Side-chain edits in a minibinder against a Pseudomonadaceae nucleotidyltransferase domain protein

A binder for this site must cover exposed aromatic side chains while accommodating the acidic, basic and polar groups around them, which are costly to remove from water without a partner. The site belongs to a polymerase beta nucleotidyltransferase domain-containing protein from Pseudomonadaceae, and the binder has 74 residues in four helices. All structures and outcomes described here are model predictions, and none comes from experiment.

Target sequence: MAAAIASWASTQPLIRKVYLFGSRVRGTHMPSSDLDVAVEVCTLQGDSGAFTTWTGEAHRLKALIVGVVPVNIDLEWYGGEADTPRIHAGLQESSIVCVGSETGGNRVVA

Starting binder: SEKEKLKKQLEVLAEIIGKESVEYMVDKFKNADEVIDFFDKNIENAKKAGNYYVADSFTELRKLFKEAVKKIKQ

This is the structural model for those sequences.
Amino acid sequence: MAAAIASWASTQPLIRKVYLFGSRVRGTHMPSSDLDVAVEVCTLQGDSGAFTTWTGEAHRLKALIVGVVPVNIDLEWYGGEADTPRIHAGLQESSIVCVGSETGGNRVVA
Amino acid sequence: SEKEKLKKQLEVLAEIIGKESVEYMVDKFKNADEVIDFFDKNIENAKKAGNYYVADSFTELRKLFKEAVKKIKQ
């Protein structure tokens, strides 16, 4: 699952970083559980911040990730600890960093 | 409370932007008028940039939110 998500993310210039987290990472999931995915996004020119970019693109990104893995995906925006403290806490509890590059697990940026 | 009302009004957007994005908006905006202003500004900016898909996305969010404001106004 992680490799497939990372490969998908590498096709999306807007995506800066990707995390898997939640019950599937902790191993407490049911077979039917969603895969929890958090993304950091770049701020597009003219947007006031990354949240603005996410808000305008969320529907498209959610549609594009469908079928990348054989489970339903719960795609969430991560804006850092200050802006998204609940996602941050979930990532701190347990997460896998999936960078959107061929380097596998390293940061995509730069 | 006023924040609880705003949260209920914003929850209709969670399917599109996610639950954490809803919580972010509850924390950042004082009331429904500020949320509508955010959508209006971004509709206009997207149209000026020729990003009509993005403008339509914000328009739909604004529509859903305004409907929720009418229903949860007590």

Each round edits the baseline, the best design so far, and is compared with it. Residues belong to the binder unless marked as the target's.

1. E20R+K28R+N42K is computed to be unfavorable. Glu20 lies against target Thr84, Arg86 and Ile87 and hydrogen-bonds to the backbone of that arginine. Arg20 loses this bond and brings two positive charges together, a plausible cause of the decline. Lys42 gains a hydrogen bond to target Ser48, while position 28 stays off the interface.

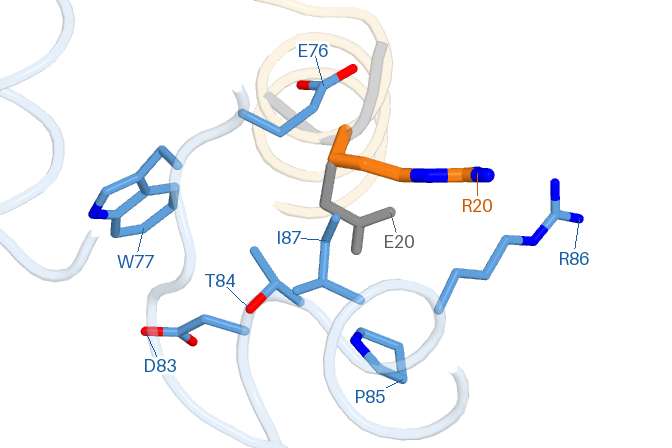
E20R near target Thr84, Arg86 and Ile87, with the old side chain gray, the new one orange and target residues blue. Dashes in these pictures mark polar contacts in a single prediction; the description keeps to bonds found in a majority of the models.

2. K19Y+Y24H+D27S is predicted to be severely damaging. In the baseline, Lys19 makes a backbone hydrogen bond to target Glu76, Tyr24 rests on target Phe51, Trp77 and Asp83, and Asp27 has no lasting partner. The model cannot place the variant reliably, so no new contacts show which edit is responsible.

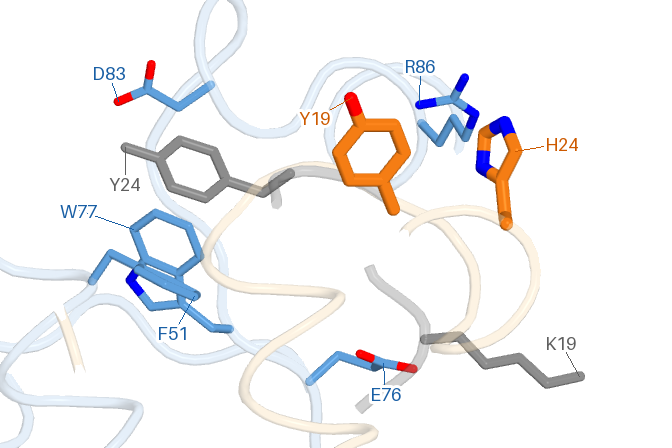
Y24H and K19Y, overlaid on the earlier pose, near target Phe51, Glu76 and Trp77.

3. D27W+S57H comes out behind in the prediction. His57 reaches farther than serine and hydrogen-bonds to target His59, while Trp27 only grazes target Ala82 and Asp83. Tyr53, one helical turn from His57, loses its hold on target Arg60, suggesting that the added bulk displaces it.

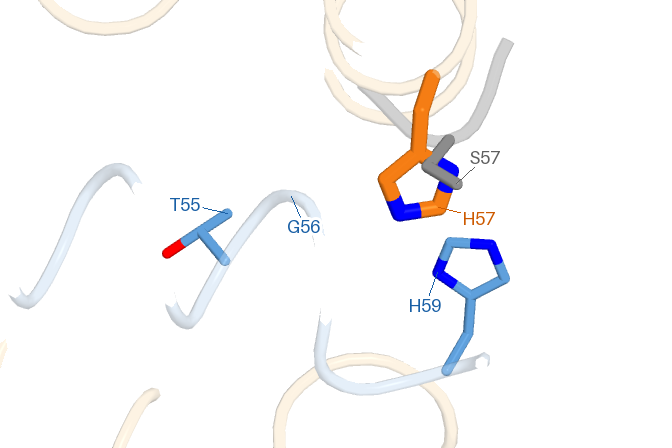
S57H beside target Thr55, Gly56 and His59.

4. Y53D+A68S is predicted to be tolerated, with no clear change, and is not kept. Asp53 gives up the packing and hydrogen bond that tyrosine makes with target Arg60, and position 68 contacts the target in neither form. The tyrosine's contacts therefore seem to bring little net benefit.

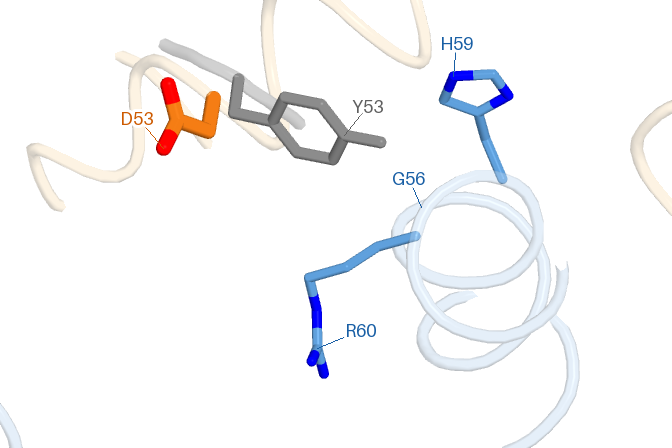
Y53D with target Gly56, His59 and Arg60.

5. K19R+E20L is far less likely to bind, by the model. Both original residues make backbone hydrogen bonds to target Glu76, whereas the variant has no dependable placement. Arginine preserves the charge at position 19, but leucine cannot reproduce glutamate's side-chain hydrogen bonding near target Arg86. That makes E20L the likelier cause, although it is not isolated.

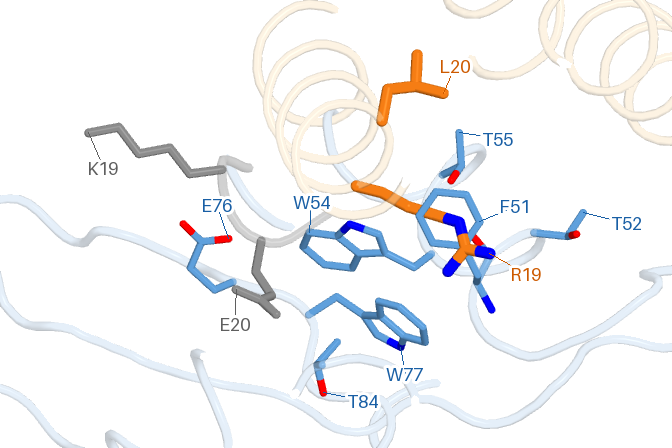
E20L and K19R, overlaid on the earlier pose, with target Phe51, Glu76 and Thr84.

6. F38V+N42H+Y53V is a much poorer predicted binder. Val38 no longer reaches target Phe51, Val53 only brushes target Glu57, and His42 stays marginal, like the asparagine it replaces. Phe58 also slips off target Gly56. Since Tyr53 appears dispensable in round 4, lost aromatic packing at position 38 is a reasonable explanation.

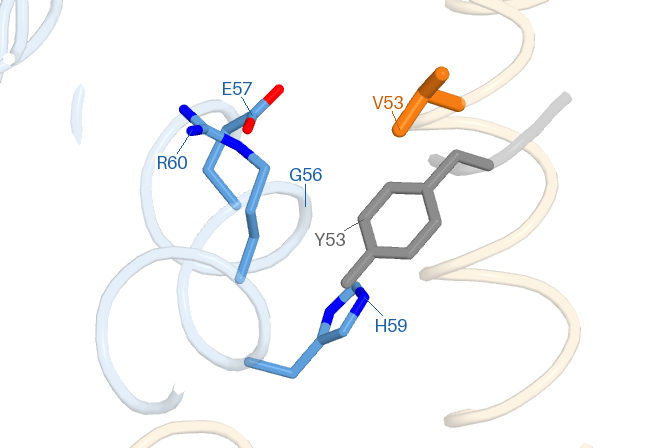
Y53V near target Glu57, His59 and Arg60.

7. F38W+N51R is computed to be favorable and becomes the baseline. The larger ring of Trp38 keeps target Phe51 and extends over target Thr52 and Thr55. In the binder loop, Arg51 forms a salt bridge with target Asp47 where asparagine has no steady partner, and elsewhere Ile16 gains a backbone hydrogen bond to target Lys62. Broader packing and charge pairing may both contribute.

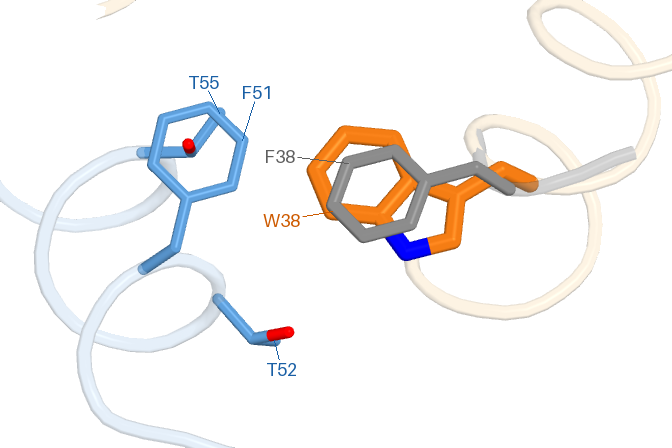
F38W against target Phe51, Thr52 and Thr55.

8. E15S+Y24K+N42H is predicted to be damaging. Ser15 preserves the backbone bond to target Lys62, and His42 settles against target Thr52 as Trp38 loses that contact. Lys24 still touches target Phe51 and Trp77 and adds a salt bridge to target Asp83. A flexible, charged chain may suit this aromatic patch less well than a ring does.

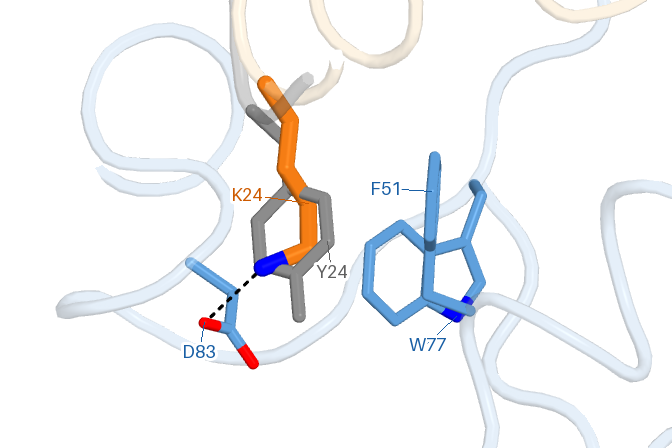
Y24K among target Phe51, Trp77 and Asp83.

9. E15P+S57G is a poorer predicted binder. Pro15 retains the backbone bond to target Lys62, Gly57 loses serine's faint contact with target Gly56, and Tyr53 loses its hydrogen bond to target Arg60. These small changes explain little. Proline and glycine can both destabilize helices, so the cost may lie within the binder.

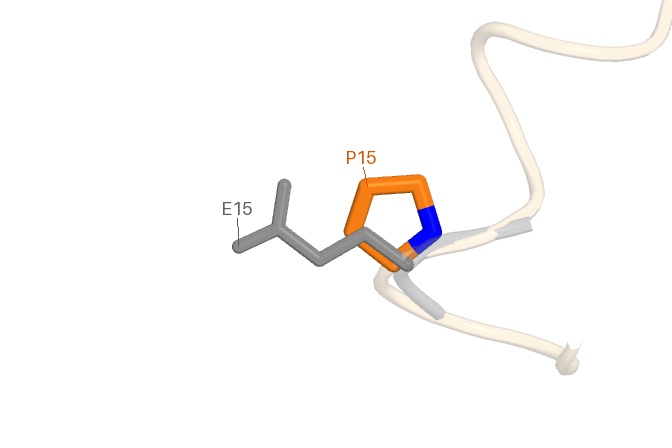
E15P, with no target residue close enough to be drawn.

10. Y53S+V54S+S57G comes out ahead in the prediction and is carried forward. Tyr53 had engaged target His59 and Arg60, and Val54 target Gly56; now both serines hydrogen-bond to target Glu57. Gly57 remains peripheral. Arg51, Phe58 and Leu61 gain packing against target Leu44, Thr52 and Thr55, respectively, suggesting that smaller side chains let helix 4 sit closer. S57G also appears in round 9, so its own effect is unresolved.

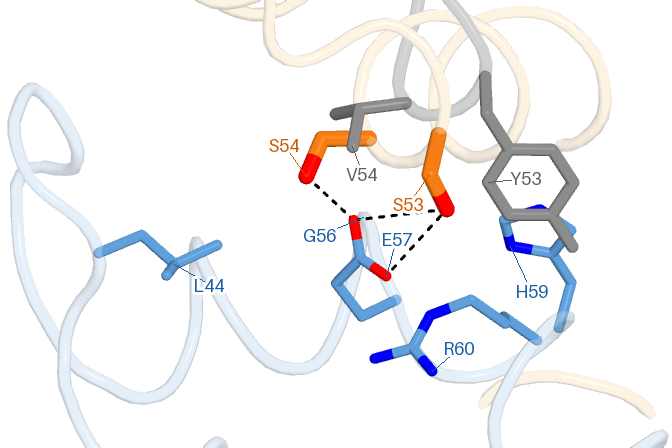
Y53S and V54S near target Gly56, Glu57 and His59.

11. E20Q+E23Q+S54V is less likely to bind, by the model. Gln20 keeps its hydrogen bonds but stops packing against target Arg86, and Gln23 loses a light touch on the same residue. Val54 returns to target Gly56, and neither position 53 nor 54 now bonds to target Glu57. Removing two negative charges near an arginine and dismantling the serine bonds could each be costly.

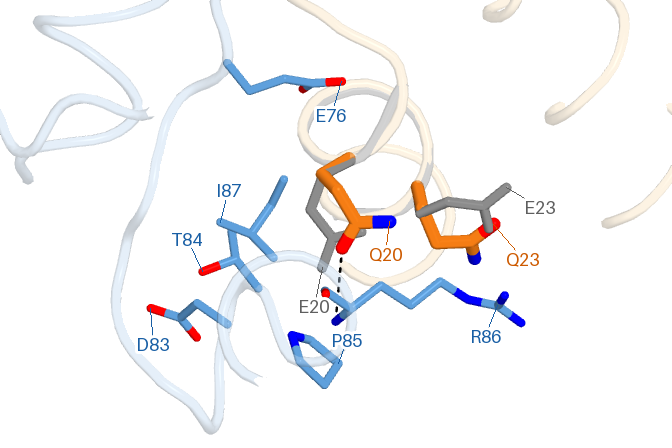
E20Q and E23Q near target Thr84, Arg86 and Ile87.

12. I16L+Y24H+K71R is predicted to be advantageous and gives the new baseline. His24 keeps tyrosine's packing against target Phe51, Trp77 and Asp83 and adds a hydrogen bond to that aspartate's backbone. Leu16 engages more loosely than isoleucine, positions 15 and 16 lose their backbone bonds to target Lys62, and Ser53 gains one to target His59. Arg71 is off the interface. The compact, polar ring is a plausible source of the gain, and its presence here suggests that the round 2 result depends on the other edits or the earlier background.

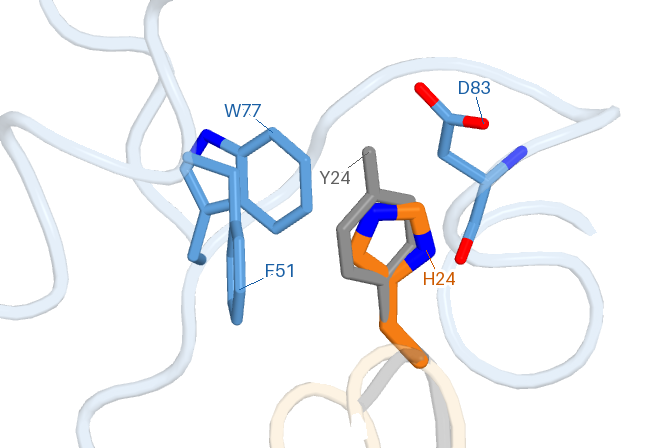
Y24H beside target Phe51, Trp77 and Asp83.

13. L16V+H24Y+F58L is computed to be unfavorable. Tyr24 lacks histidine's bond to target Asp83, and Leu58 keeps target Thr55 and Gly56 but falls short of target Thr52. Val16 and Glu15 bond to target Lys62 again, while the backbone bonds to target Glu76 and His59 disappear. The result fits a preference for His24 without isolating it.

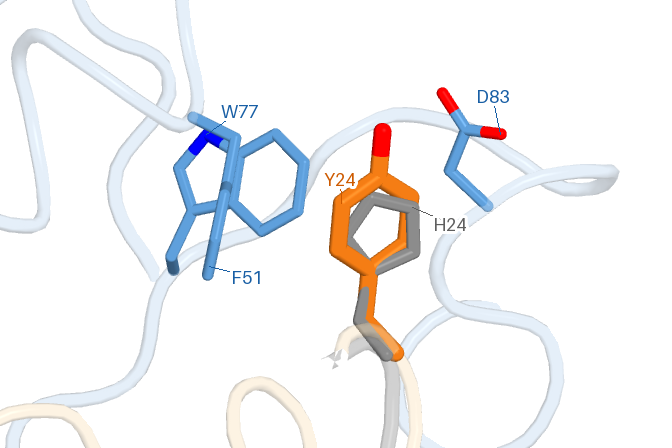
H24Y with target Phe51, Trp77 and Asp83.

14. K8R+D37A+S53A comes out about level in the prediction, and the baseline stands. Positions 8 and 37 have no steady target partners. Ala53 loses serine's bonds to target Glu57 and His59, so small size may matter more here than the hydroxyl.

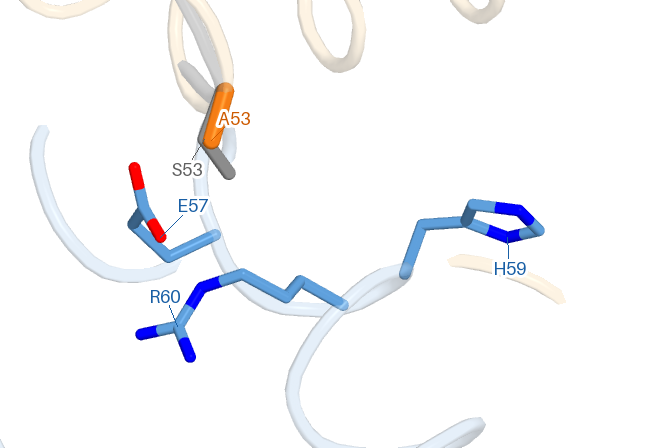
S53A near target Glu57, His59 and Arg60.

15. L16Q+G18Y+S21A is computed to be strongly unfavorable. Gln16, like leucine, only skims the surface. Tyr18 puts a large ring against target Phe51, Trp77 and Thr84, while His24 loses target Trp77 and Glu20 loses target Glu76 and Ile87, which suggests crowding. Ala21 also gives up serine's hydrogen bond to target Trp54 and its packing against target Phe51. Either disturbance could account for the decline.

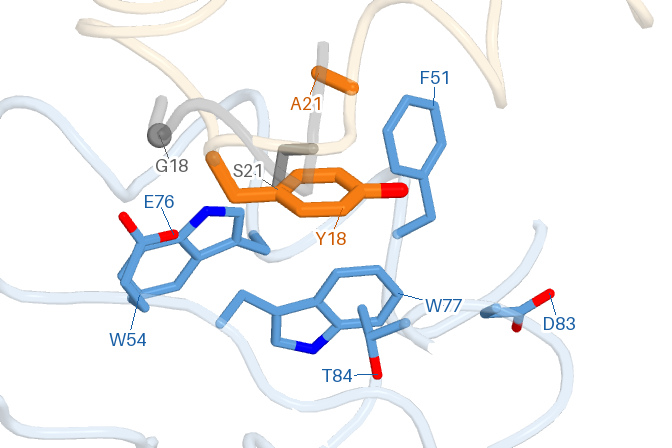
G18Y and S21A among target Phe51, Trp54, Trp77 and Thr84.

16. E20Y+F58K is predicted to be tolerated but no better, and is not adopted. Tyr20 keeps the backbone bond to target Glu76 and the packing against target Arg86 and Ile87, though not the bond to that arginine. Lys58 trades packing against target Thr55 and Gly56 for a salt bridge to target Asp47 and a bond to the backbone of target Thr52. Ser53 loses its bonds and Ile17 its packing, so gains and losses may cancel.

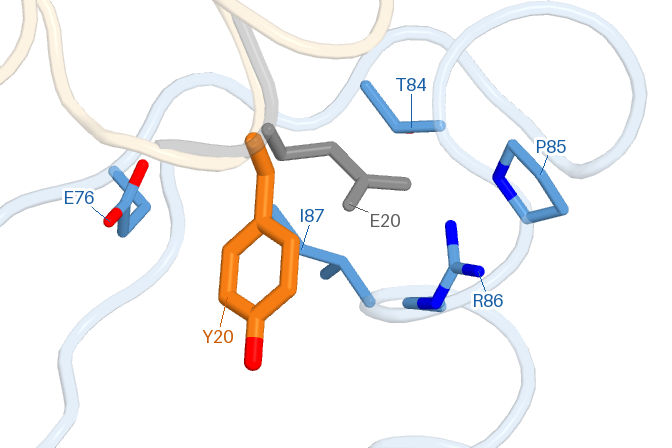
E20Y beside target Glu76, Arg86 and Ile87.

17. L16V+I17L+N42D comes out behind in the prediction. Leu17 reproduces isoleucine's contacts with target Trp54 and Thr55, and Asp42 lies more fully against target Thr52. As in round 13, Val16 bonds to target Lys62 while Lys19 and Ser53 lose backbone bonds to target Glu76 and His59. The recurrence suggests that valine here shifts how the binder sits.

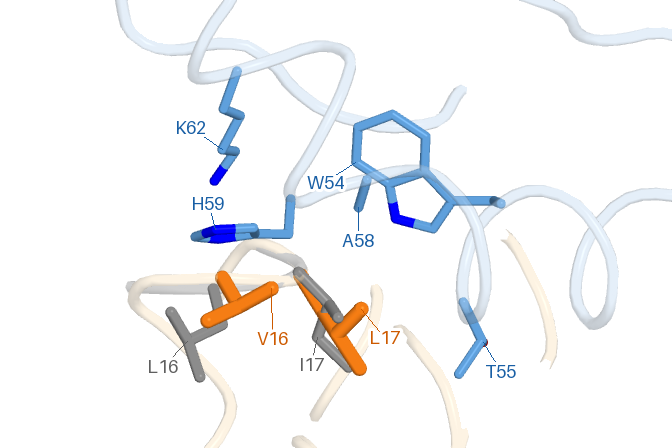
I17L and L16V near target Trp54, Thr55, His59 and Lys62.

The best design is the baseline from round 12, a far better predicted binder than the start, with a confidently modelled interface. It carries I16L+Y24H+F38W+N51R+Y53S+V54S+S57G+K71R.

Final binder: SEKEKLKKQLEVLAELIGKESVEHMVDKFKNADEVIDWFDKNIENAKKAGRYSSADGFTELRKLFKEAVKRIKQ

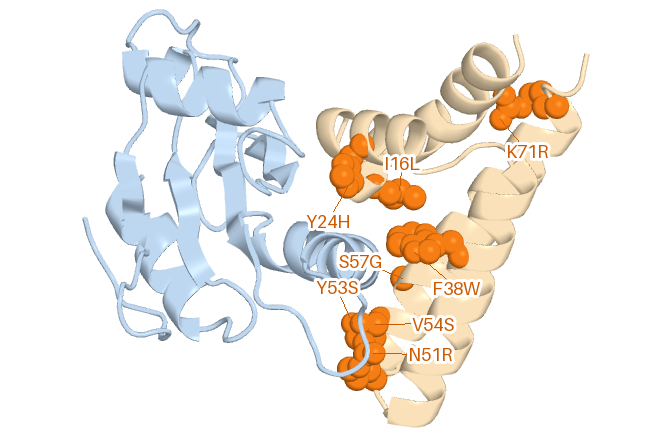
The final complex, with the target pale blue, the binder pale orange and side chains that differ from the start as orange spheres.

The predictions favor a binder that surrounds target Phe51 with Ser21, Met25, a hydrogen-bonding ring at position 24 and a large aromatic residue at position 38, while Ile17, Phe58 and Leu61 cover target Thr55. Ile17 and Ser21 hydrogen-bond to target Trp54, and positions 19 and 20 make backbone bonds to target Glu76. At the edges, the model favors Arg51 opposite target Asp47 and small residues at positions 53 and 54, with Ser54 bonding to target Glu57. Glutamate suits position 20, although tyrosine is tolerated alongside F58K.

The predictions argue against arginine or leucine at position 20, bulk at 18, loss of the hydroxyl at 21 or 54, lysine at 24, and valine at 16 or 38. Because every round combines edits, each of these single-position preferences remains an inference.